The target is a DUF2835 domain-containing protein from Gammaproteobacteria.

Target sequence: MQKMRFSLSISTEQYQAYYQGAAKFVRVQTEDGRTLKFPASELQKYVSHEGIQGRFEIIFDDQHKLVRLDRL

Starting nanobody, numbered sequentially along its chain: DVQLVESGGGSVQAGGSLRLSCAASGRSISNMLMAWFRQAPGKEREFVVAIDVRIGATSYADSVKGRFTISVDNAKDTVYLQMNSLKPEDTAVYYCAAVDDTERIIGNYDYWGLGTQVTVSS

Folding the sequences together gives this model.
Amino acid sequence: MQKMRFSLSISTEQYQAYYQGAAKFVRVQTEDGRTLKFPASELQKYVSHEGIQGRFEIIFDDQHKLVRLDRL
Amino acid sequence: DVQLVESGGGSVQAGGSLRLSCAASGRSISNMLMAWFRQAPGKEREFVVAIDVRIGATSYADSVKGRFTISVDNAKDTVYLQMNSLKPEDTAVYYCAAVDDTERIIGNYDYWGLGTQVTVSS
């Protein structure tokens, strides 16, 4: 199990453009210095009037399959 | 192949502002993840801010939140870092980095500039 943390800010306007099919993946910089790509659909449950804002933890298994994405 | 050239560094008094530019050539930045890193003498290189240019998603290091803003001019393939309320602790060489490899789930930046010096005097 690999755990990585990152902060992310997407405005409501930017997320609405994404929702209409602009992108399937989000790419971020992790706190430990790596780049990370994951399905943007994992963020839908965190959408608010402020867009998507927060610090997140993502967990992959040893085969790099997504296990979970949580807001911290 | 992508080449990154930083500019806009210099010296400024604490509390001042600077704007850094990172001009990309070789390919459009419109689908890239781009970032700024910095390295102070005797310290490890540290993350400052990243932006997924396609969707506008940003991540800021806690030490710069509220003071630094990343922005993009897609027409010029250029990323900017507006640095406000500068502190002596912000003194470092600032590096621009980029990656566009969509097949790697976990990776590193593939392209790096040579850096631009920022010096903040107290």
């Amino acid at each position: 199990m690999q755990k990585m943390r990152f902060s992310l800010s997407i405005s409501t306007e930017q997320y609405q453009a994404y929702y209409q099919g602009a992108a399937k993946f989000v790419r971020v910089q992790t706190e430990d210095g790596r780049t990370l790509k994951f399905p943007a659909s994992e963020l839908q449950k965190y959408v608010s009037h402020e867009g998507i804002q927060g610090r997140f933890e993502i967990i992959f298994d040893d085969q790099h399959k997504l296990v979970r994405l949580d807001r911290l | 192949d992508v080449q990154l050239v930083e500019s806009g560094g210099g010296s400024v008094q604490a509390g001042g502002s600077l704007r850094l530019s990172c001009a990309a050539s070789g390919r459009s930045i419109s689908n890239m993840l781009m970032a700024w890193f910095r390295q102070a003498p005797g310290k490890e290189r540290e993350f400052v801010v990243a932006i997924d240019v396609r969707i506008g998603a940003t991540s800021y290091a806690d030490s710069v939140k509220g003071r630094f803003t990343i922005s993009v001019d897609n027409a010029k393939d250029t990323v900017y870092l507006q640095m406000n309320s500068l502190k002596p602790e912000d003194t470092a060489v600032y590096y621009c980095a980029a990656v566009d490899d969509t097949e790697r789930i976990i990776g590193n930046y593939d392209y790096w500039g040579l850096g631009t010096q920022v010096t903040v005097s107290s």

Nothing here comes from measurement: every structure and every outcome is a computed prediction.

Round 1 tests S59N in the binder's CDR2, where the serine hydrogen bonds to the backbone of target S7. The variant scores below the starting design, which remains the current lead. The asparagine bonds to the backbone of target Q29 instead, and binder R54 gains a bond to the backbone of target F25. The short serine probably suits the distance to S7, and the new bonds do not seem to make up for its loss.

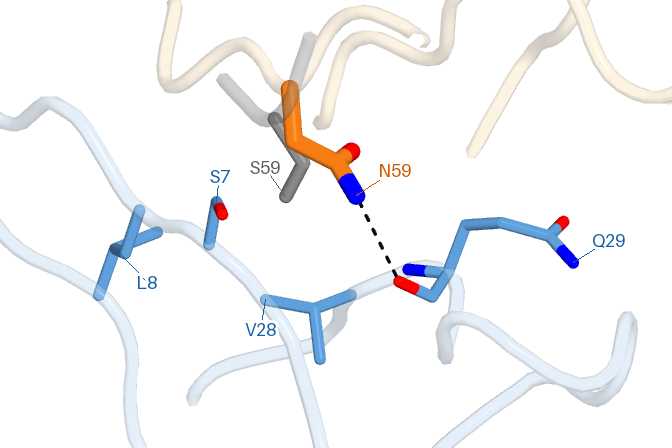
S59N, with the old side chain in gray, the new one in orange, and target S7, L8, V28 and Q29 in blue. Dashes in these pictures mark polar contacts in a single prediction; only those that persist from model to model count as bonds in the text.

Round 2 makes the CDR2 replacement R54Y. The arginine rests against target A23, with its positive charge close to that of target R27. The result is a predicted gain, and the variant becomes the current lead. The tyrosine lies against target A22 and A23 and hydrogen bonds to the A22 backbone. Elsewhere, binder V99 meets target T35, and binder D101 forms a salt bridge with target R27. Relief of charge repulsion is a likely reason, so the benefit need not come from the ring itself.

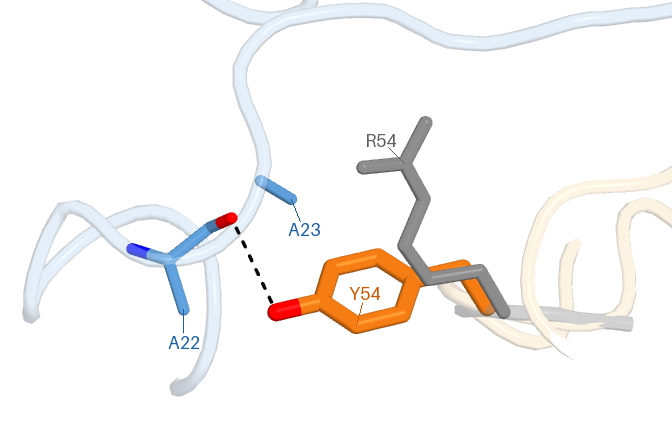
R54Y beside target A22 and A23.

Round 3 tries R104Q in CDR3, where the arginine only grazes target K37. Predicted binding is essentially unchanged, and the current lead stays. The glutamine is just as peripheral, which suggests that neither side chain contributes much to the interface.

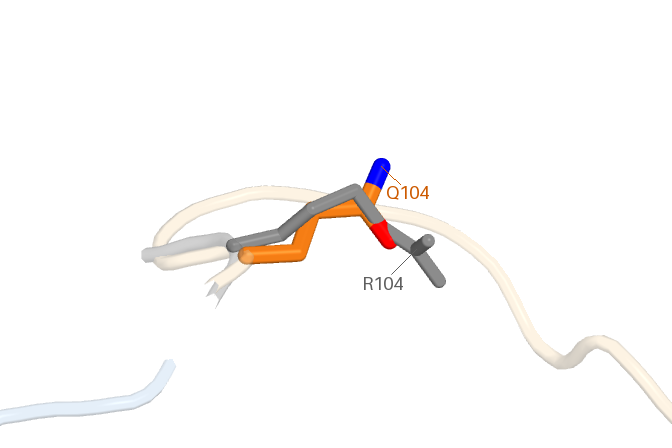
R104Q, with no target residue near enough to be drawn.

Round 4 combines D101W/R104Y in CDR3. Binder D101 forms salt bridges with target R27 and K37, while binder R104 hardly reaches K37. The variant is far less likely to bind, by the model, and is dropped. No reliable bound arrangement emerges, so there are no new contacts to read. Exchanging a carboxylate between positive side chains for a bulky indole is a plausible cause, although the two replacements are not tested separately.

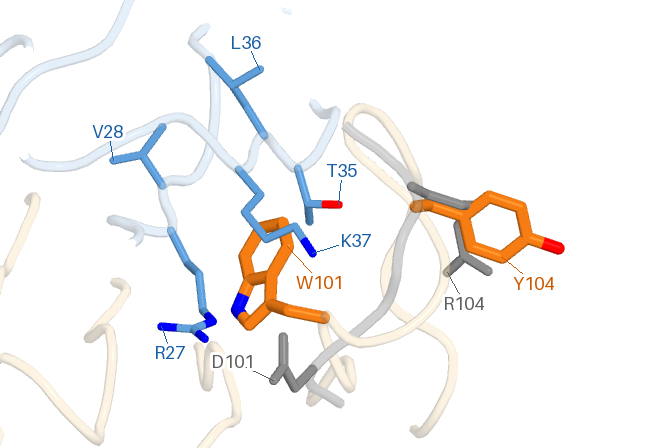
D101W/R104Y with target R27, V28, T35, L36 and K37.

Round 5 introduces I106L at a CDR3 position that nestles against target M4 and R34. It scores about level with the current lead and is not kept. Leucine touches the same residues, and contacts added elsewhere, including binder I105 against target H64, bring no clear advantage. This patch appears to accept either branching pattern of an aliphatic side chain.

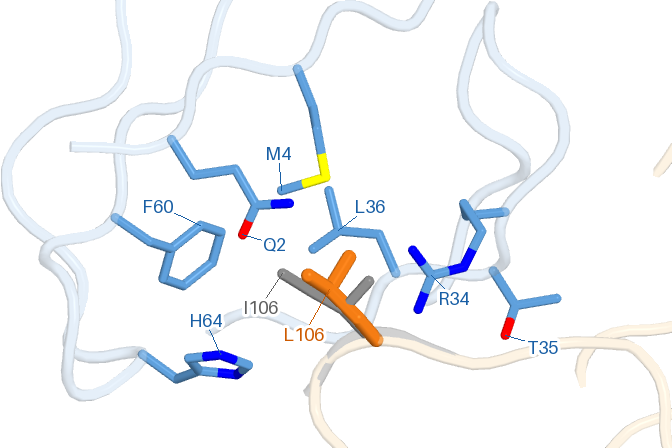
I106L among target residues including M4, R34, F60 and H64.

Round 6 moves to CDR1 with N31Q, where the asparagine makes only glancing contact with target R27. The model finds binding about as likely as before, so N31 stays. Glutamine also just brushes R27, and lengthening the amide side chain apparently brings no useful partner within reach.

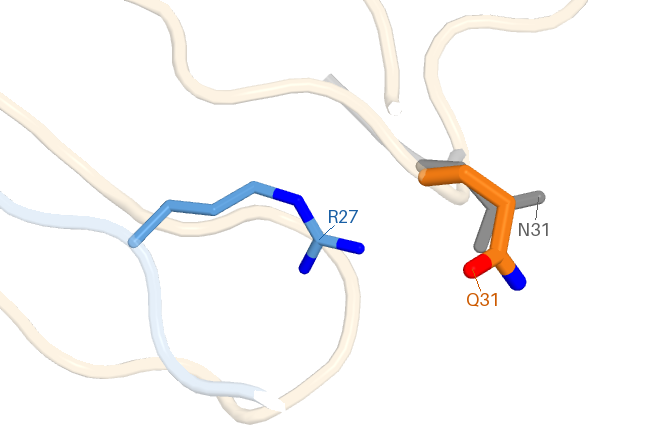
N31Q near target R27.

Round 7 tests G107L in CDR3. The glycine pairs backbone to backbone with target T35, a strand residue, and its main chain makes further hydrogen bonding to that threonine. The predicted loss is large, and the glycine is retained. Leucine preserves the backbone pairing but loses the additional bonding, and binder V99 comes away from T35. The loop probably needs glycine's small size or conformational freedom to lie this close to the strand.

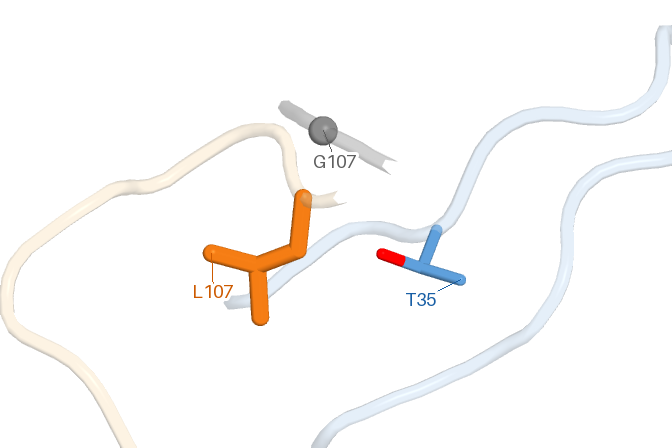
G107L next to target T35.

Round 8 pairs A50L/E103D. Binder A50 in CDR2 lightly touches target Q29, and binder E103 in CDR3 lightly touches target K37. The variant is expected to be a weaker binder and is set aside. The leucine presses against target V28 and Q29, while the aspartate finds no lasting partner. Binder L33 loses target V28, and binder D52 loses its hydrogen bond and packing with target R27. The larger leucine may displace its neighbors, but its effect cannot be separated from that of E103D.

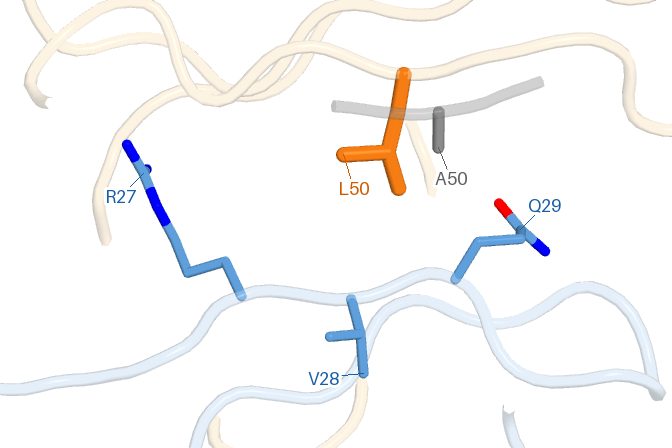
A50L with target R27, V28 and Q29.

Round 9 makes N108D in CDR3, where the asparagine uses its backbone to hydrogen bond with target T35. This design scores above the current lead and takes its place, carrying R54Y/N108D. The aspartate keeps that bond and adds a salt bridge to target R34, which also gains a hydrogen bond from the backbone of binder G107. Since asparagine and aspartate are nearly the same size, charge complementarity is the likely explanation.

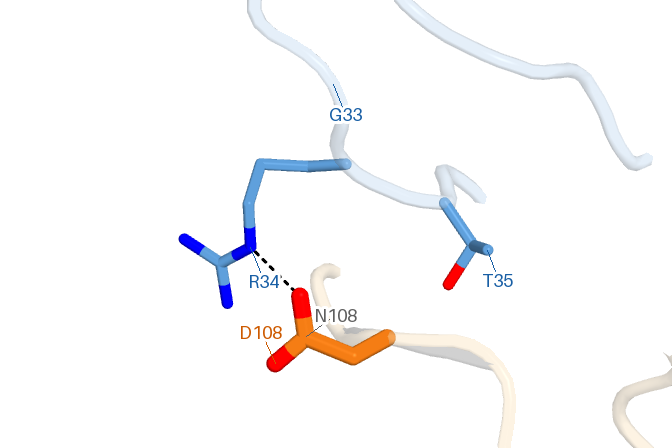
N108D alongside target G33, R34 and T35.

Round 10 tries I105F. This CDR3 isoleucine pairs its backbone with that of target K37 and leans on target F60. There is no clear predicted gain or loss, and the current lead stands. Phenylalanine holds the backbone bond but lies against target F25 and K37 instead. One set of side-chain contacts seems to substitute for the other while the main chain anchors the position.

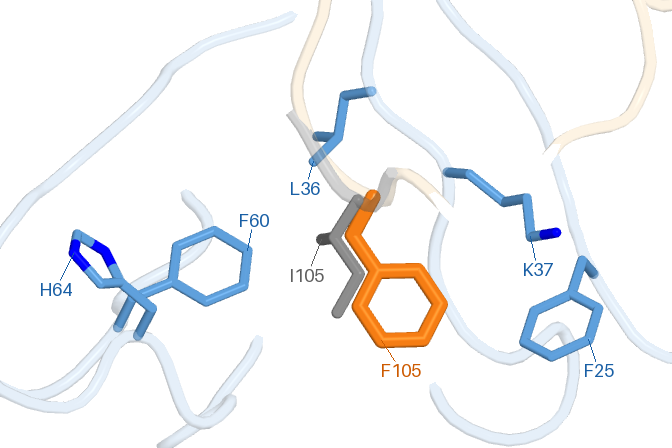
I105F with target F25, L36, K37, F60 and H64.

Round 11 joins T58L/G107L. Binder T58 in CDR2 pairs with the backbone of target S9, and the main chain of binder G107 bonds to target R34 and T35. The variant scores far below the current lead and is discarded. The model cannot place it on the target with confidence. G107L alone gave a large predicted loss in round 7 and may be enough to explain this one, leaving the effect of T58L unknown.

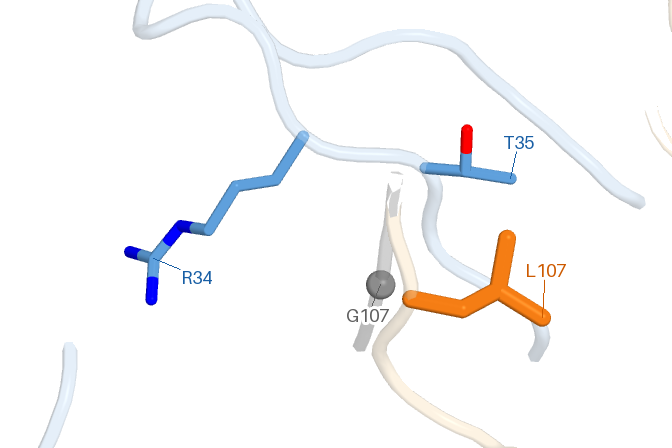
G107L beside target R34 and T35.

Round 12 brings Y54G/T102D. Binder Y54 covers target A22 and A23, and the backbone of binder T102 in CDR3 bonds to target K37. By the model, the variant is more likely to bind, and it becomes the current lead with both replacements. The aspartate keeps the K37 bond and adds a salt bridge and a backbone hydrogen bond to target R27. The glycine scarcely touches target Y18, while neighboring binder I55 gains target Y15.

Target R27 also changes partners, bonding to the backbone of binder R104 while giving up a bond to binder N31 and its salt bridge and packing with binder D52. The new charge may engage R27 more favorably, and glycine may let CDR2 settle, but neither replacement can be credited alone. The ring at binder position 54 is evidently dispensable in this setting.

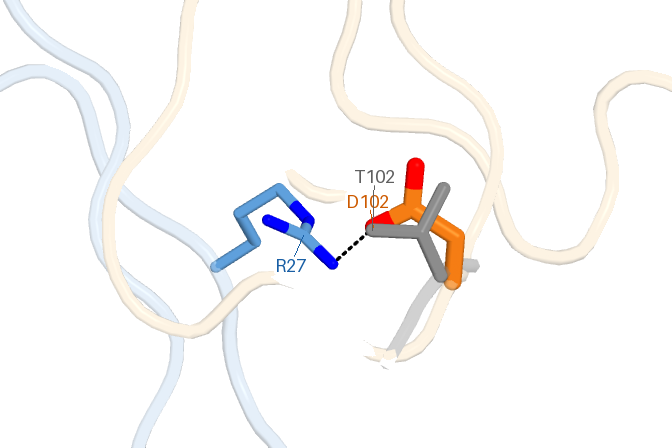
T102D with target R27.

Round 13 tests I55L/I105R. Binder I55 in CDR2 sits among target I10, Y15, Y18 and V26, while binder I105 touches target F60 and pairs with the backbone of target K37. Expected binding is about the same, and neither replacement is adopted. Leucine keeps its hydrophobic neighbors except Y15, and arginine loses F60 but holds the backbone bond. Binder D52 gains packing with target V26, and binder D108 loses packing with target R34. As in round 10, the main chain seems to matter most at position 105, though the two replacements could offset each other.

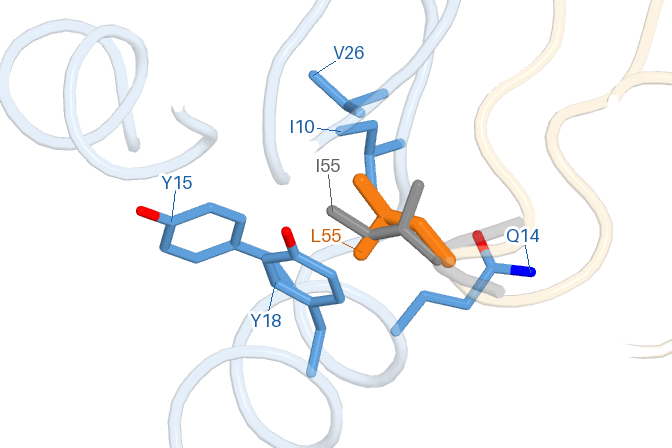
I55L amid target I10, Q14, Y15, Y18 and V26.

Round 14 combines S59R/I106V. Binder S59 bonds to the backbone of target S7, and binder I106 rests on target M4 and R34. The variant is expected to be a much weaker binder, so the current lead is unchanged. Valine keeps the same partners. Arginine loses the S7 bond, stretches along target S7, Q29 and E31, and bonds to the backbones of target Q29 and T30. Meanwhile binder D101 loses its salt bridges and binder I55 loses target Y15. Accommodating the long arginine may shift the whole binder, although a contribution from I106V cannot be excluded.

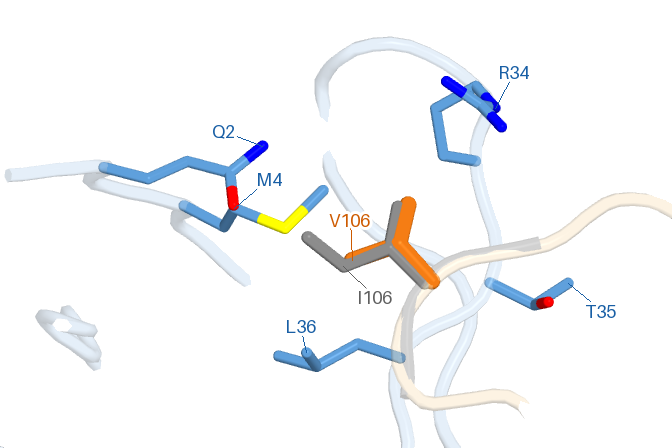
I106V with target Q2, M4, R34, T35 and L36.

Round 15 places D52P in CDR2, where the aspartate side chain hydrogen bonds to the backbone of target R27. A large predicted loss follows, and D52 stays. The model gives no dependable complex, so any explanation rests on general chemistry. Proline cannot supply that side-chain bond, and its ring may also force the loop out of shape.

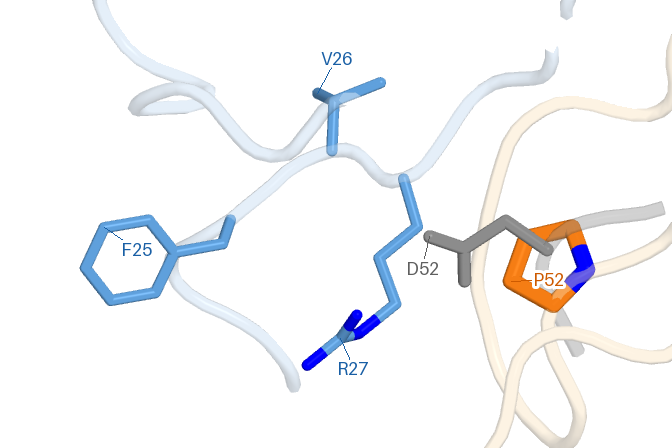
D52P near target F25, V26 and R27.

Round 16 tries S59L, again replacing the serine that bonds to the backbone of target S7. The model rates this variant less likely to bind, and it is not carried forward. Leucine touches target S7 and Q29, but its side chain cannot hydrogen bond. Asparagine, arginine and leucine all forfeit the S7 bond, which points to a preference for a small hydroxyl here.

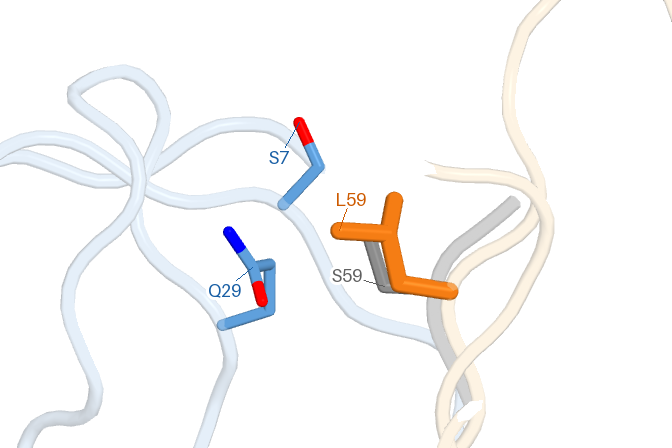
S59L with target S7 and Q29.

Round 17 tests D52I, exchanging the aspartate that bonds to the backbone of target R27 for a branched hydrophobic residue. It scores below the current lead, which is retained. Isoleucine only skims target L8, R27 and V28. Binder I55 loses target I10 and Y15, and binder D101 loses its salt bridge to R27, although binder A57 and V99 gain contacts. Together with the proline result, this suggests that the D52 hydrogen bond helps position the surrounding interface.

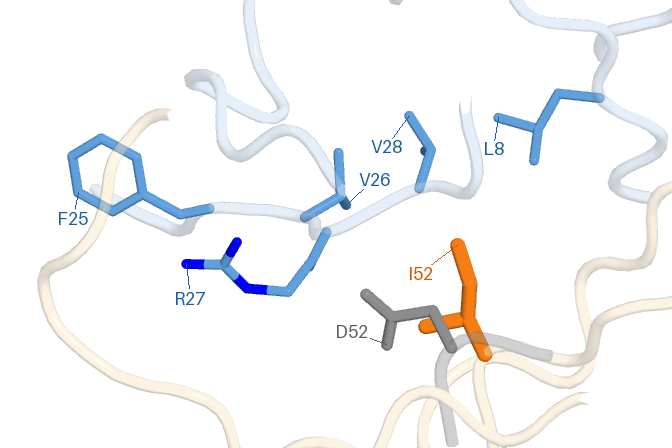
D52I among target L8, F25, V26, R27 and V28.

Round 18 makes T58I in CDR2, where the threonine pairs backbone to backbone with target S9. The prediction hardly moves, and the current lead stays. Isoleucine makes the same bond, probably because the interaction belongs to the main chain and both beta-branched residues suit an extended conformation.

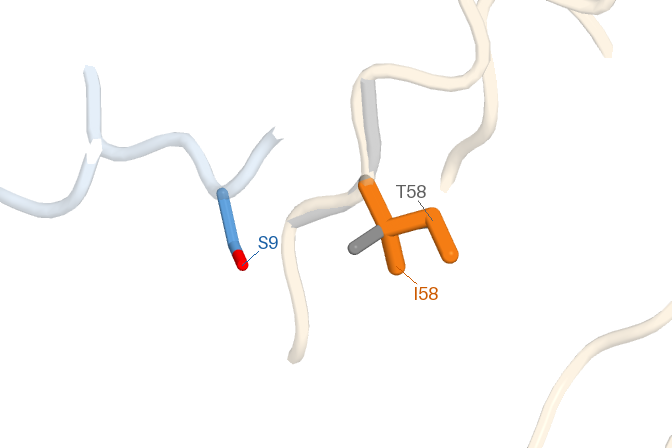
T58I beside target S9.

The best design overall is the one from round 12. It differs from the start by R54G/T102D/N108D, has a confidently modelled interface, and is expected to be a much stronger binder than the starting nanobody.

Its sequence is: DVQLVESGGGSVQAGGSLRLSCAASGRSISNMLMAWFRQAPGKEREFVVAIDVGIGATSYADSVKGRFTISVDNAKDTVYLQMNSLKPEDTAVYYCAAVDDDERIIGDYDYWGLGTQVTVSS

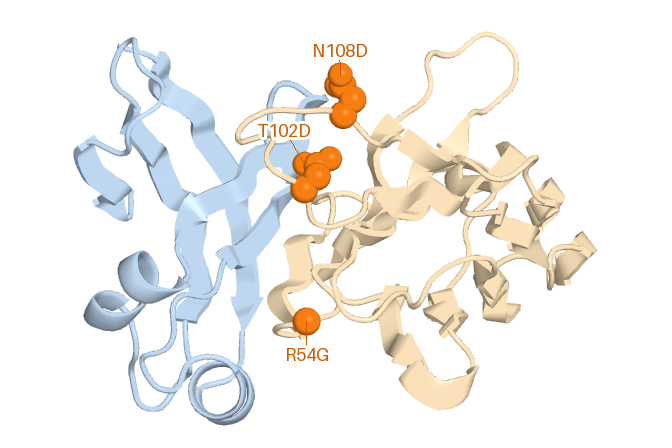
The whole final complex, with the target in pale blue, the binder in pale orange, and side chains that differ from the start as orange spheres.

Against this target, the predictions favor an acidic CDR3 facing the basic side chains of the strands. Binder D101 pairs with target R27 and K37, binder D102 with target R27, and binder D108 with target R34. They also favor an uncharged residue at binder position 54, where arginine brings a like charge near target R27.

Backbone hydrogen bonds appear to hold the binder in register. Binder positions 58, 105 and 107 pair with target S9, K37 and T35, respectively. The first two tolerate some side-chain variation, while glycine is favored at 107. Binder D52 and S59 reach the backbones of target R27 and S7 with short polar side chains, and both are best kept. Aliphatic residues suit binder position 55, against target I10, Y15, Y18 and V26, and binder position 106, against target M4 and R34. Binder L33, F47, A57 and Y109 complete the modelled interface, but their preferences are untested.

The predictions argue against bulk at binder positions 59 and 107, against proline or isoleucine at 52 and, less certainly because the replacements come in pairs, against large hydrophobic residues at 50 and 101. Glutamine at the peripheral binder positions 31 and 104 offers no predicted benefit.